User: What chemical problem does this site on the toxin YoeB pose for a nanobody?

Reply: It mixes greasy and charged chemistry. Strands and a nearby helix expose aromatic and aliphatic side chains, with lysines, arginines and acidic residues among and around them. A binder has to cover the nonpolar surface without burying charges that lack a partner. All structures here are modelled, and every verdict on binding reflects a prediction's assessment of the interface, not a measurement.

User: Here are the sequences, each numbered sequentially from its first residue, with no antibody numbering scheme.

Target: MINKIFTSPEVNKYLEKHNLIQYFKKSVQKLKNEQNTGLDFKKREPKSLNIWSFRITKKYRAWCKRENDILKIYLIDDHQ

Starting nanobody: EVQLVESGGGLVQAGGSLRLSCVASGINHQPDVRAWYRQPPGNERDWVATILGNLTYYADSVKGRFTVSRDNAKNTLYLQMNSLEPEDTATYYCWDYWHEIWGQGTLVTVSS

The predicted pose of the binder on its target:
């Protein structure tokens, strides 16, 4: 269960620049409610790095690390 | 089509250095999450290094000897390999986490 999300100023600026704030908030709310359908929330290889990703939109993903119920968002990128 | 092309491999003496490049084509956005893997002769692919934005991670066997960097203007990921050992002999592959594709690989041979 995810209860808390941290974002950096760089991530916040990216979300604002690309008009993603509302989509990001919706994805975060789904994660907090354990409603992961369509988010593709998964831990990436190698598992020891603790790198996770989830969809914001069909075009954008968030990349994060997980510590228990906390996600720390490191970057947003888009699919070409 | 999206394609990754590795280059910079070759024959080098133990203790030497090489810089590998991974150039992406068919991608208009700079990849912020990529990895280097290597496949020694007769073995499976082993993870070498990953870049996540400005963060870098390394396998224990290469820490302190290898450095990942990128040039966003050239859409290129680099692997600087120093203090090379014969055990570093392998085909080195670039992996893009977003598109889930491999490059063709570049062969590195380290002689004693």
């Amino acid at each position: 269960m995810i209860n808390k999300i941290f974002t950096s100023p760089e991530v916040n600026k990216y979300l604002e620049k690309h008009n993603l704030i509302q989509y990001f908030k919706k994805s975060v709310q789904k994660l907090k409610n354990e409603q992961n359908t369509g988010l593709d929330f998964k831990k990436r290889e190698p598992k020891s790095l603790n790198i996770w990703s989830f969809r914001i939109t069909k075009k954008y993903r968030a990349w994060c690390k997980r510590e228990n119920d906390i996600l720390k968002i490191y970057l947003i990128d888009d699919h070409q | 089509e999206v394609q990754l092309v590795e280059s910079g491999g070759g024959l080098v003496q133990a203790g030497g250095s090489l810089r590998l490049s991974c150039v992406a084509s068919g991608i208009n956005h700079q990849p912020d999450v990529r990895a280097w893997y290597r496949q020694p002769p007769g073995n499976e692919r082993d993870w070498v290094a990953t870049i996540l934005g400005n963060l870098t991670y390394y396998a224990d066997s290469v820490k302190g000897r290898f450095t990942v960097s990128r040039d966003n203007a050239k859409n290129t990921l680099y692997l600087q390999m120093n203090s090379l050992e014969p055990e570093d002999t392998a085909t080195y592959y670039c992996w893009d986490y977003w598109h889930e594709i491999w490059g063709q690989g570049t062969l590195v041979t380290v002689s004693s």

The parent is always the best design so far. What does Val33Ala, in the binder's CDR1, do?

Reply: It comes out behind in the prediction. Val33 rests against the target's Trp63, and with alanine the complex has no reliable pose. Removing the methyl groups probably leaves too little side chain to meet the indole ring.

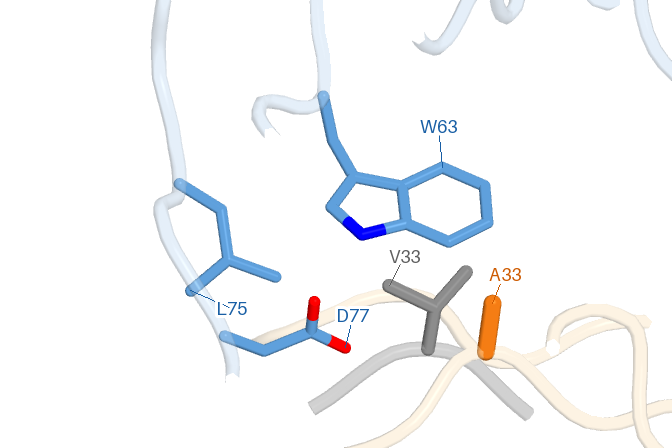
Val33Ala beside target Trp63, Leu75 and Asp77, with the old side chain gray, the new one orange and target residues blue, as in all close-ups. Each close-up shows one of several predicted models, with close polar atoms joined by dashes; some don't hold up in repeat predictions, and the text doesn't count them.

User: And Val33Thr?

Reply: The prediction puts it about level with the parent. Threonine has valine's branched shape, keeps the contact with target Trp63 and adds a hydrogen bond to target Asp77. That bond brings no clear gain, so valine stays.

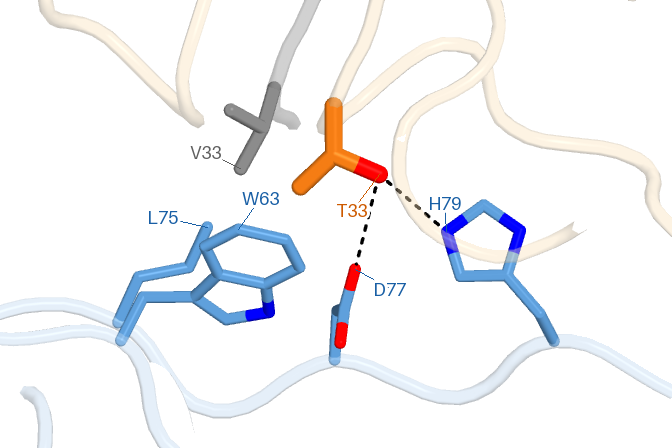
Val33Thr with target Trp63, Leu75, Asp77 and His79.

User: What about Val33Tyr?

Reply: This mutant is expected to be a much weaker binder. Valine's contact with target Trp63 gives way to an uncertain pose, perhaps because the ring is too large for the space.

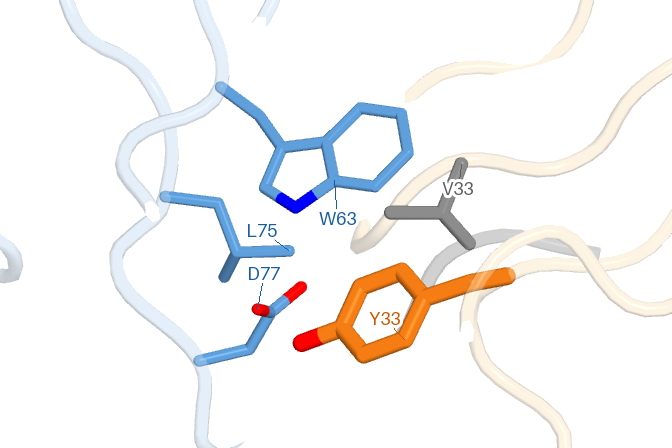
Val33Tyr with target Trp63, Leu75 and Asp77.

User: Next door, how does Asp32Tyr fare?

Reply: It comes out far ahead in the prediction and becomes the parent. Both side chains lie against target Leu75, so the partner is unchanged. The likely difference is chemical: a carboxylate pays to shed water beside a leucine, whereas an aromatic ring offers it a broad nonpolar face.

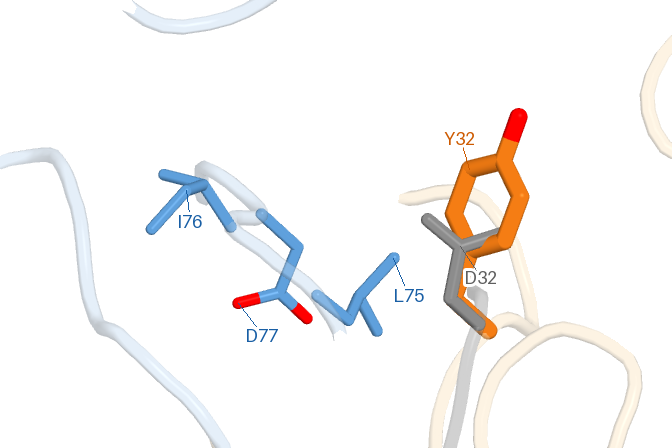
Asp32Tyr with target Leu75, Ile76 and Asp77.

User: What happens with Tyr57Phe, in CDR2?

Reply: The prediction places it behind the parent. Tyr57 sits on target Leu49 and hydrogen-bonds to target Lys65. Phenylalanine keeps Leu49 and picks up Ile51, but loses touch with Lys65 altogether, which may be the cost.

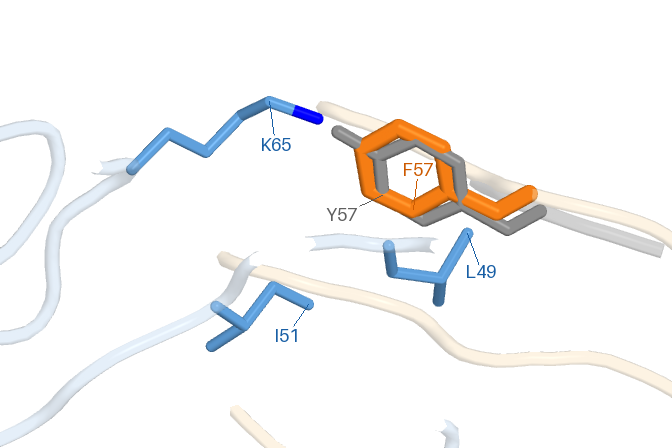
Tyr57Phe with target Leu49, Ile51 and Lys65.

User: And Gly53Glu, in the same loop?

Reply: Much weaker binding is expected. Gly53 only grazes target Leu75, and the glutamate mutant cannot be placed with confidence. A long, charged side chain plausibly suits this nonpolar neighborhood poorly.

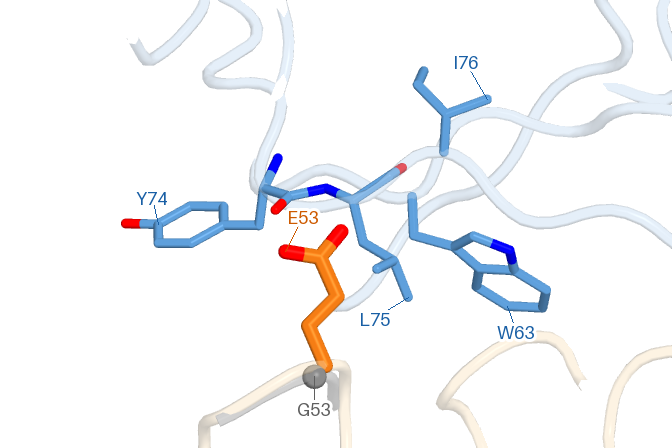
Gly53Glu laid onto the parent's pose, with target Trp63, Tyr74, Leu75 and Ile76.

User: What about Gly53Val?

Reply: It falls far behind in the prediction. Glycine's faint contact with target Leu75 is again replaced by an unsettled pose. Valine is uncharged, so the difficulty may be accommodating extra bulk in this parent's arrangement.

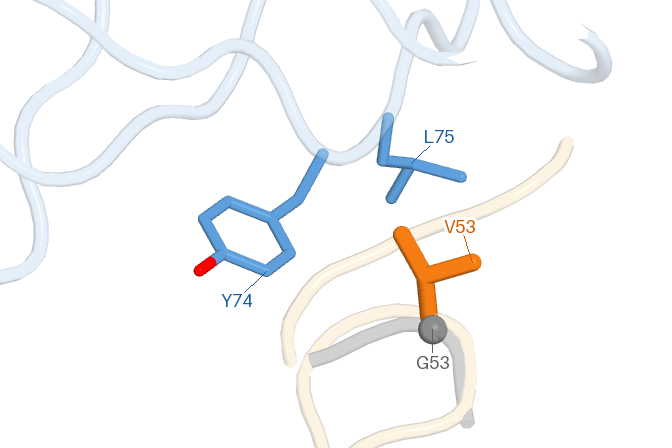
Gly53Val laid onto the parent's pose, with target Tyr74 and Leu75.

User: Moving to CDR3, what does Tyr97Asp do?

Reply: The mutant is expected to bind far more weakly. Tyr97 lies against target Arg44 and Trp63, hydrogen-bonds to Arg44 through its own backbone, and also bonds to the backbone of target Glu45. With aspartate, no dependable pose emerges. A short acid probably cannot replace the ring's surface and reach, even near an arginine.

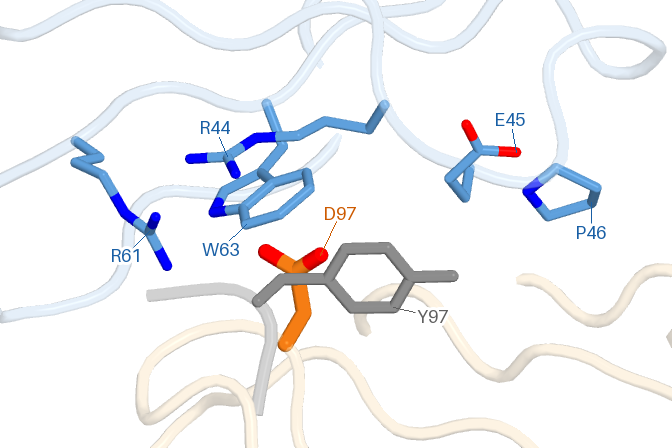
Tyr97Asp with target Arg44, Glu45, Pro46, Arg61 and Trp63.

User: Back in CDR1, how about Val33Leu?

Reply: It lands far behind in the prediction. Where valine meets target Trp63, leucine yields no trustworthy pose. Since threonine is tolerated and alanine, leucine and tyrosine are not, this spot seems to need a compact side chain branched at the beta carbon.

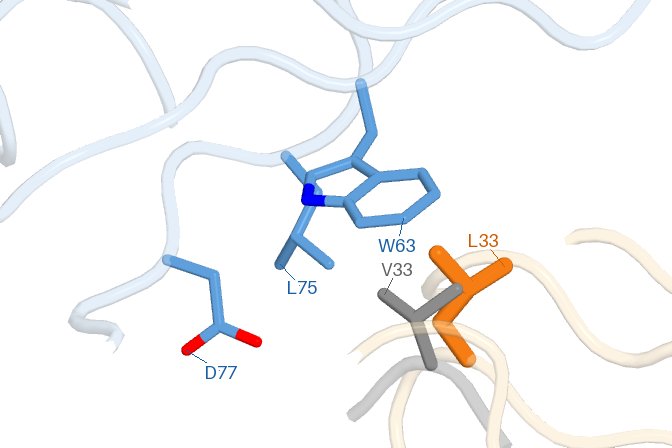
Val33Leu with target Trp63, Leu75 and Asp77.

User: What does Glu100Ser do in CDR3?

Reply: A much weaker binder is expected. Glu100 forms salt bridges with target Lys42 and Arg44, while the short, neutral serine holds no lasting contact. Binder Leu52 gains a contact with target Leu75, but that apparently cannot make up for the lost charge pairing.

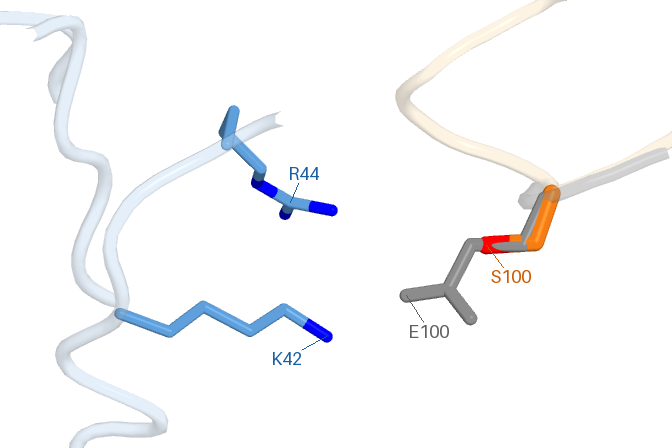
Glu100Ser with target Lys42 and Arg44.

User: And Trp98Ser, in the same loop?

Reply: This one comes out ahead in the prediction and is the new parent. Trp98 spreads across target Lys59, Tyr60, Arg61, Asp77, Asp78 and His79, with a hydrogen bond to His79. Serine trades all that for a hydrogen bond to Asp77. Meanwhile, binder Leu52 moves off target Trp63 and onto Tyr74 and Leu75. A small hydroxyl may suit this largely polar patch better and let the binder settle differently, so extensive contact need not be favorable contact.

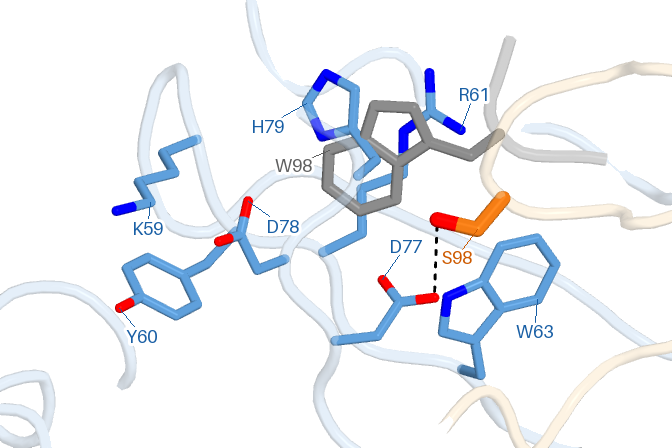
Trp98Ser with target Lys59, Tyr60, Arg61, Trp63, Asp77, Asp78 and His79.

User: With Tyr32 and Ser98 in place, what does Tyr57Phe do?

Reply: There is little to choose between them in the prediction, and tyrosine stays. In this parent, Tyr57 leans on target Leu49 and Lys65 without a hydrogen bond. Phenylalanine keeps both contacts and adds Ile51, so it seems to give up little.

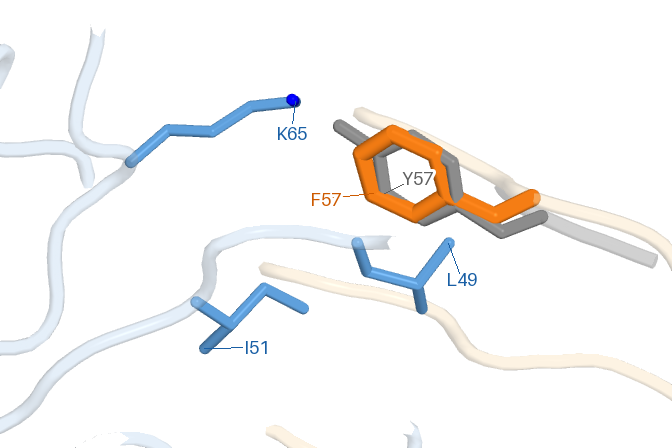
Tyr57Phe with target Leu49, Ile51 and Lys65.

User: What about Tyr97His?

Reply: The prediction leaves it far behind. Histidine still touches target Trp63, but loses tyrosine's contacts with Arg44 and Glu45, including the hydrogen bond to the Glu45 backbone. Binder Glu100 also loses its salt bridge to target Lys42, although binder His99 gains contact with target His79. As with aspartate, the shorter side chain seems unable to span the gap from Trp63 to the target's loop.

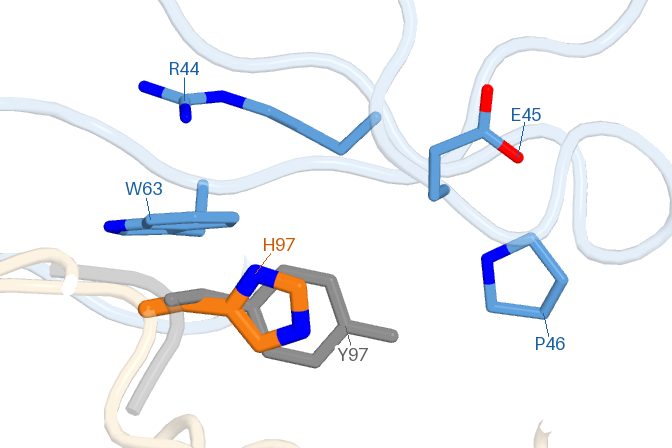
Tyr97His with target Arg44, Glu45, Pro46 and Trp63.

User: And His29Ala, in CDR1?

Reply: Predicted binding is about the same. His29 touches target Asp78 in the starting design, but in this parent neither it nor alanine engages the target consistently. The edit is not kept.

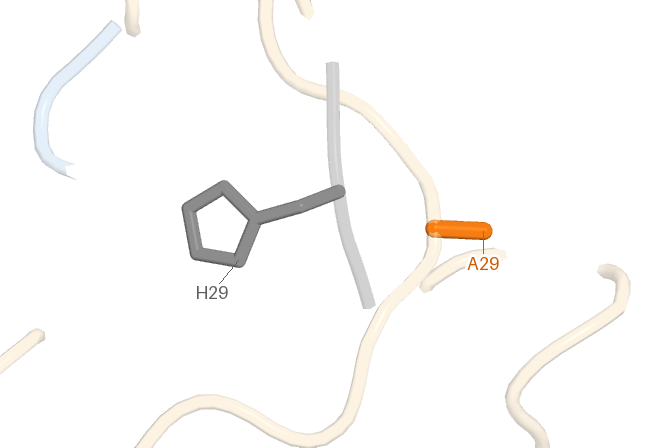
His29Ala, with the old binder laid onto the new pose and no target residue near enough to draw.

User: How does Gly53Val fare on this parent?

Reply: It is expected to be a stronger binder, and it becomes the parent. Where glycine just brushes target Leu75, valine nestles against both Tyr74 and Leu75, while binder Leu52 gives up Leu75. The same edit falls far behind on the earlier parent, which differs only in having Trp98. The shift that accompanies Ser98 may make room for valine to cover this nonpolar surface.

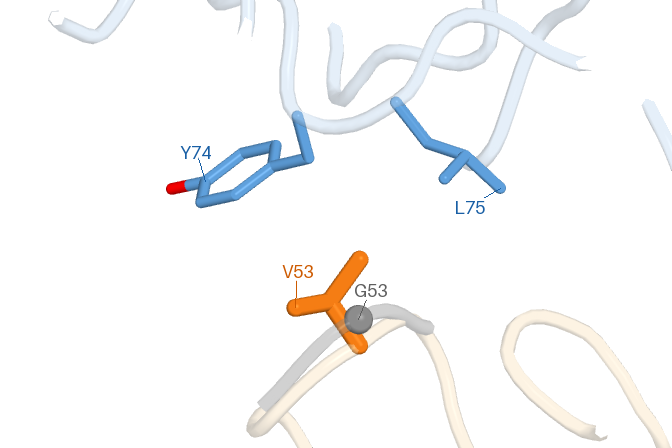
Gly53Val with target Tyr74 and Leu75.

User: What does Gln30His do in CDR1?

Reply: It makes no real difference to the prediction, so Gln30 stays. Neither side chain has a persistent partner on the target.

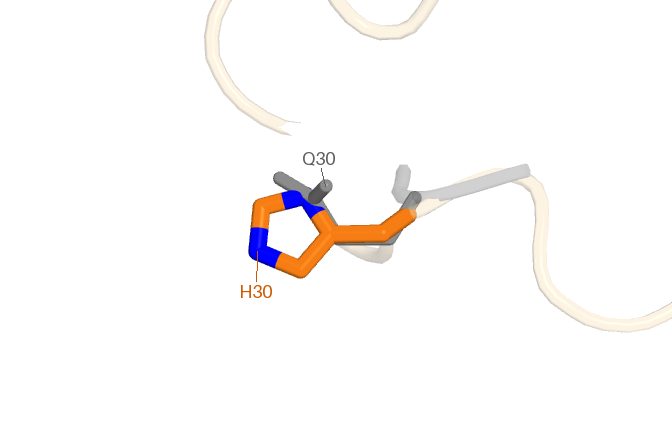
Gln30His, with no target residue near enough to draw.

User: And Leu55Thr, in CDR2?

Reply: Weaker binding is expected. Leu55 rests on target Tyr74, which threonine scarcely reaches. The shorter, more polar side chain probably leaves that ring less well covered.

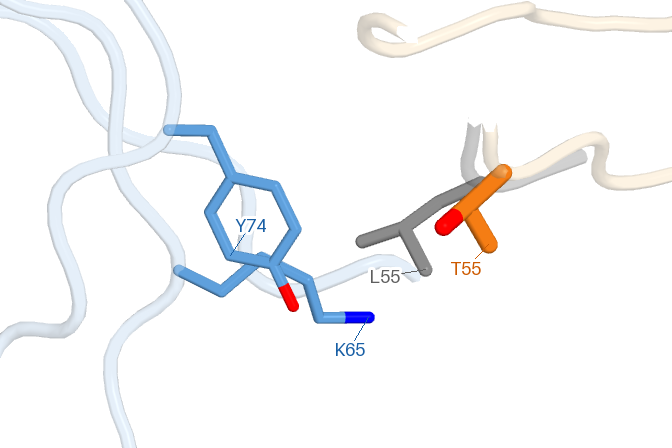
Leu55Thr with target Lys65 and Tyr74.

User: With Val53 present, what about Tyr57Phe?

Reply: It runs about even with the parent in the prediction and is not adopted. Phenylalanine loses the hydrogen bond to target Lys65, still lies against Leu49 and Lys65, and adds Ile51. Binder Tyr32 and Val33 lose contact with target Leu75. Across the parents, this edit falls behind only when the ring leaves Lys65 entirely, suggesting that the contact matters more than the hydroxyl.

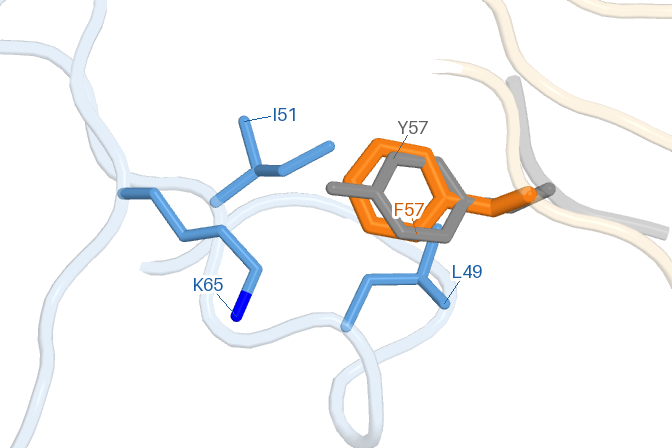
Tyr57Phe with target Leu49, Ile51 and Lys65.

User: What happens with Asn28Gly, in CDR1?

Reply: The predicted result is essentially a tie, so the parent stands. Neither residue holds on to the target here, but the neighboring contacts change. Binder Gln30 now meets target Tyr14 and Asp77 and hydrogen-bonds to the backbone of Ile76, while binder Tyr32 and Val33 leave target Leu75. These gains and losses may cancel.

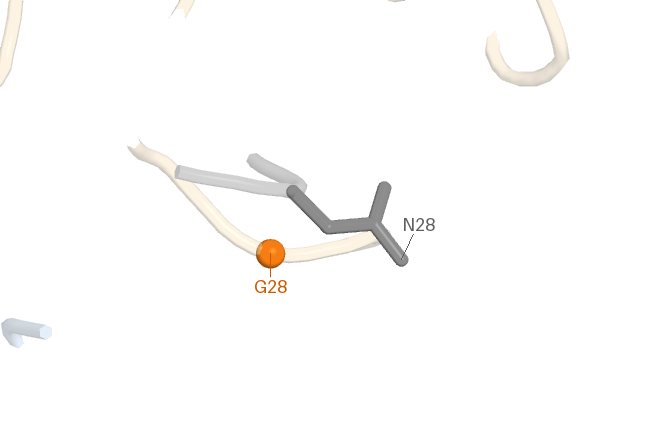
Asn28Gly, with no target residue near enough to draw.

User: Which design is best overall?

Reply: The one carrying Asp32Tyr/Gly53Val/Trp98Ser. It comes out far ahead of the start in the prediction, with a confidently modelled interface.

Its sequence: EVQLVESGGGLVQAGGSLRLSCVASGINHQPYVRAWYRQPPGNERDWVATILVNLTYYADSVKGRFTVSRDNAKNTLYLQMNSLEPEDTATYYCWDYSHEIWGQGTLVTVSS

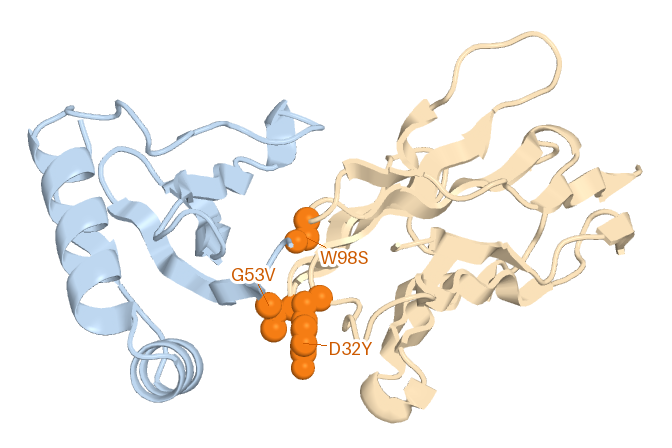
The whole final complex, with the target pale blue, the binder pale orange and side chains that differ from the start as orange spheres.

User: So what does this target want from a binder?

Reply: The predictions favor nonpolar cover for target Trp63, Tyr74 and Leu75. On the binder, that means tyrosine over aspartate at 32, a compact valine or threonine at 33, leucine at 55, and valine at 53 provided Ser98 is present. An aromatic ring at 57 covers target Leu49 and Lys65, with tyrosine the safer choice. Binder Trp47, Thr50 and Leu52 also contribute contacts, though no edit tests them.

In CDR3, they favor Tyr97 to reach from target Trp63 to Arg44 and Glu45, Glu100 to pair with target Lys42 and Arg44, and a small, polar Ser98 beside target Asp77. The edits at binder positions 28 to 30 matter little.

They disfavor shrinking or enlarging residue 33, shortening 55 or 97, removing the charge at 100, and putting glutamate or valine at 53 while Trp98 remains.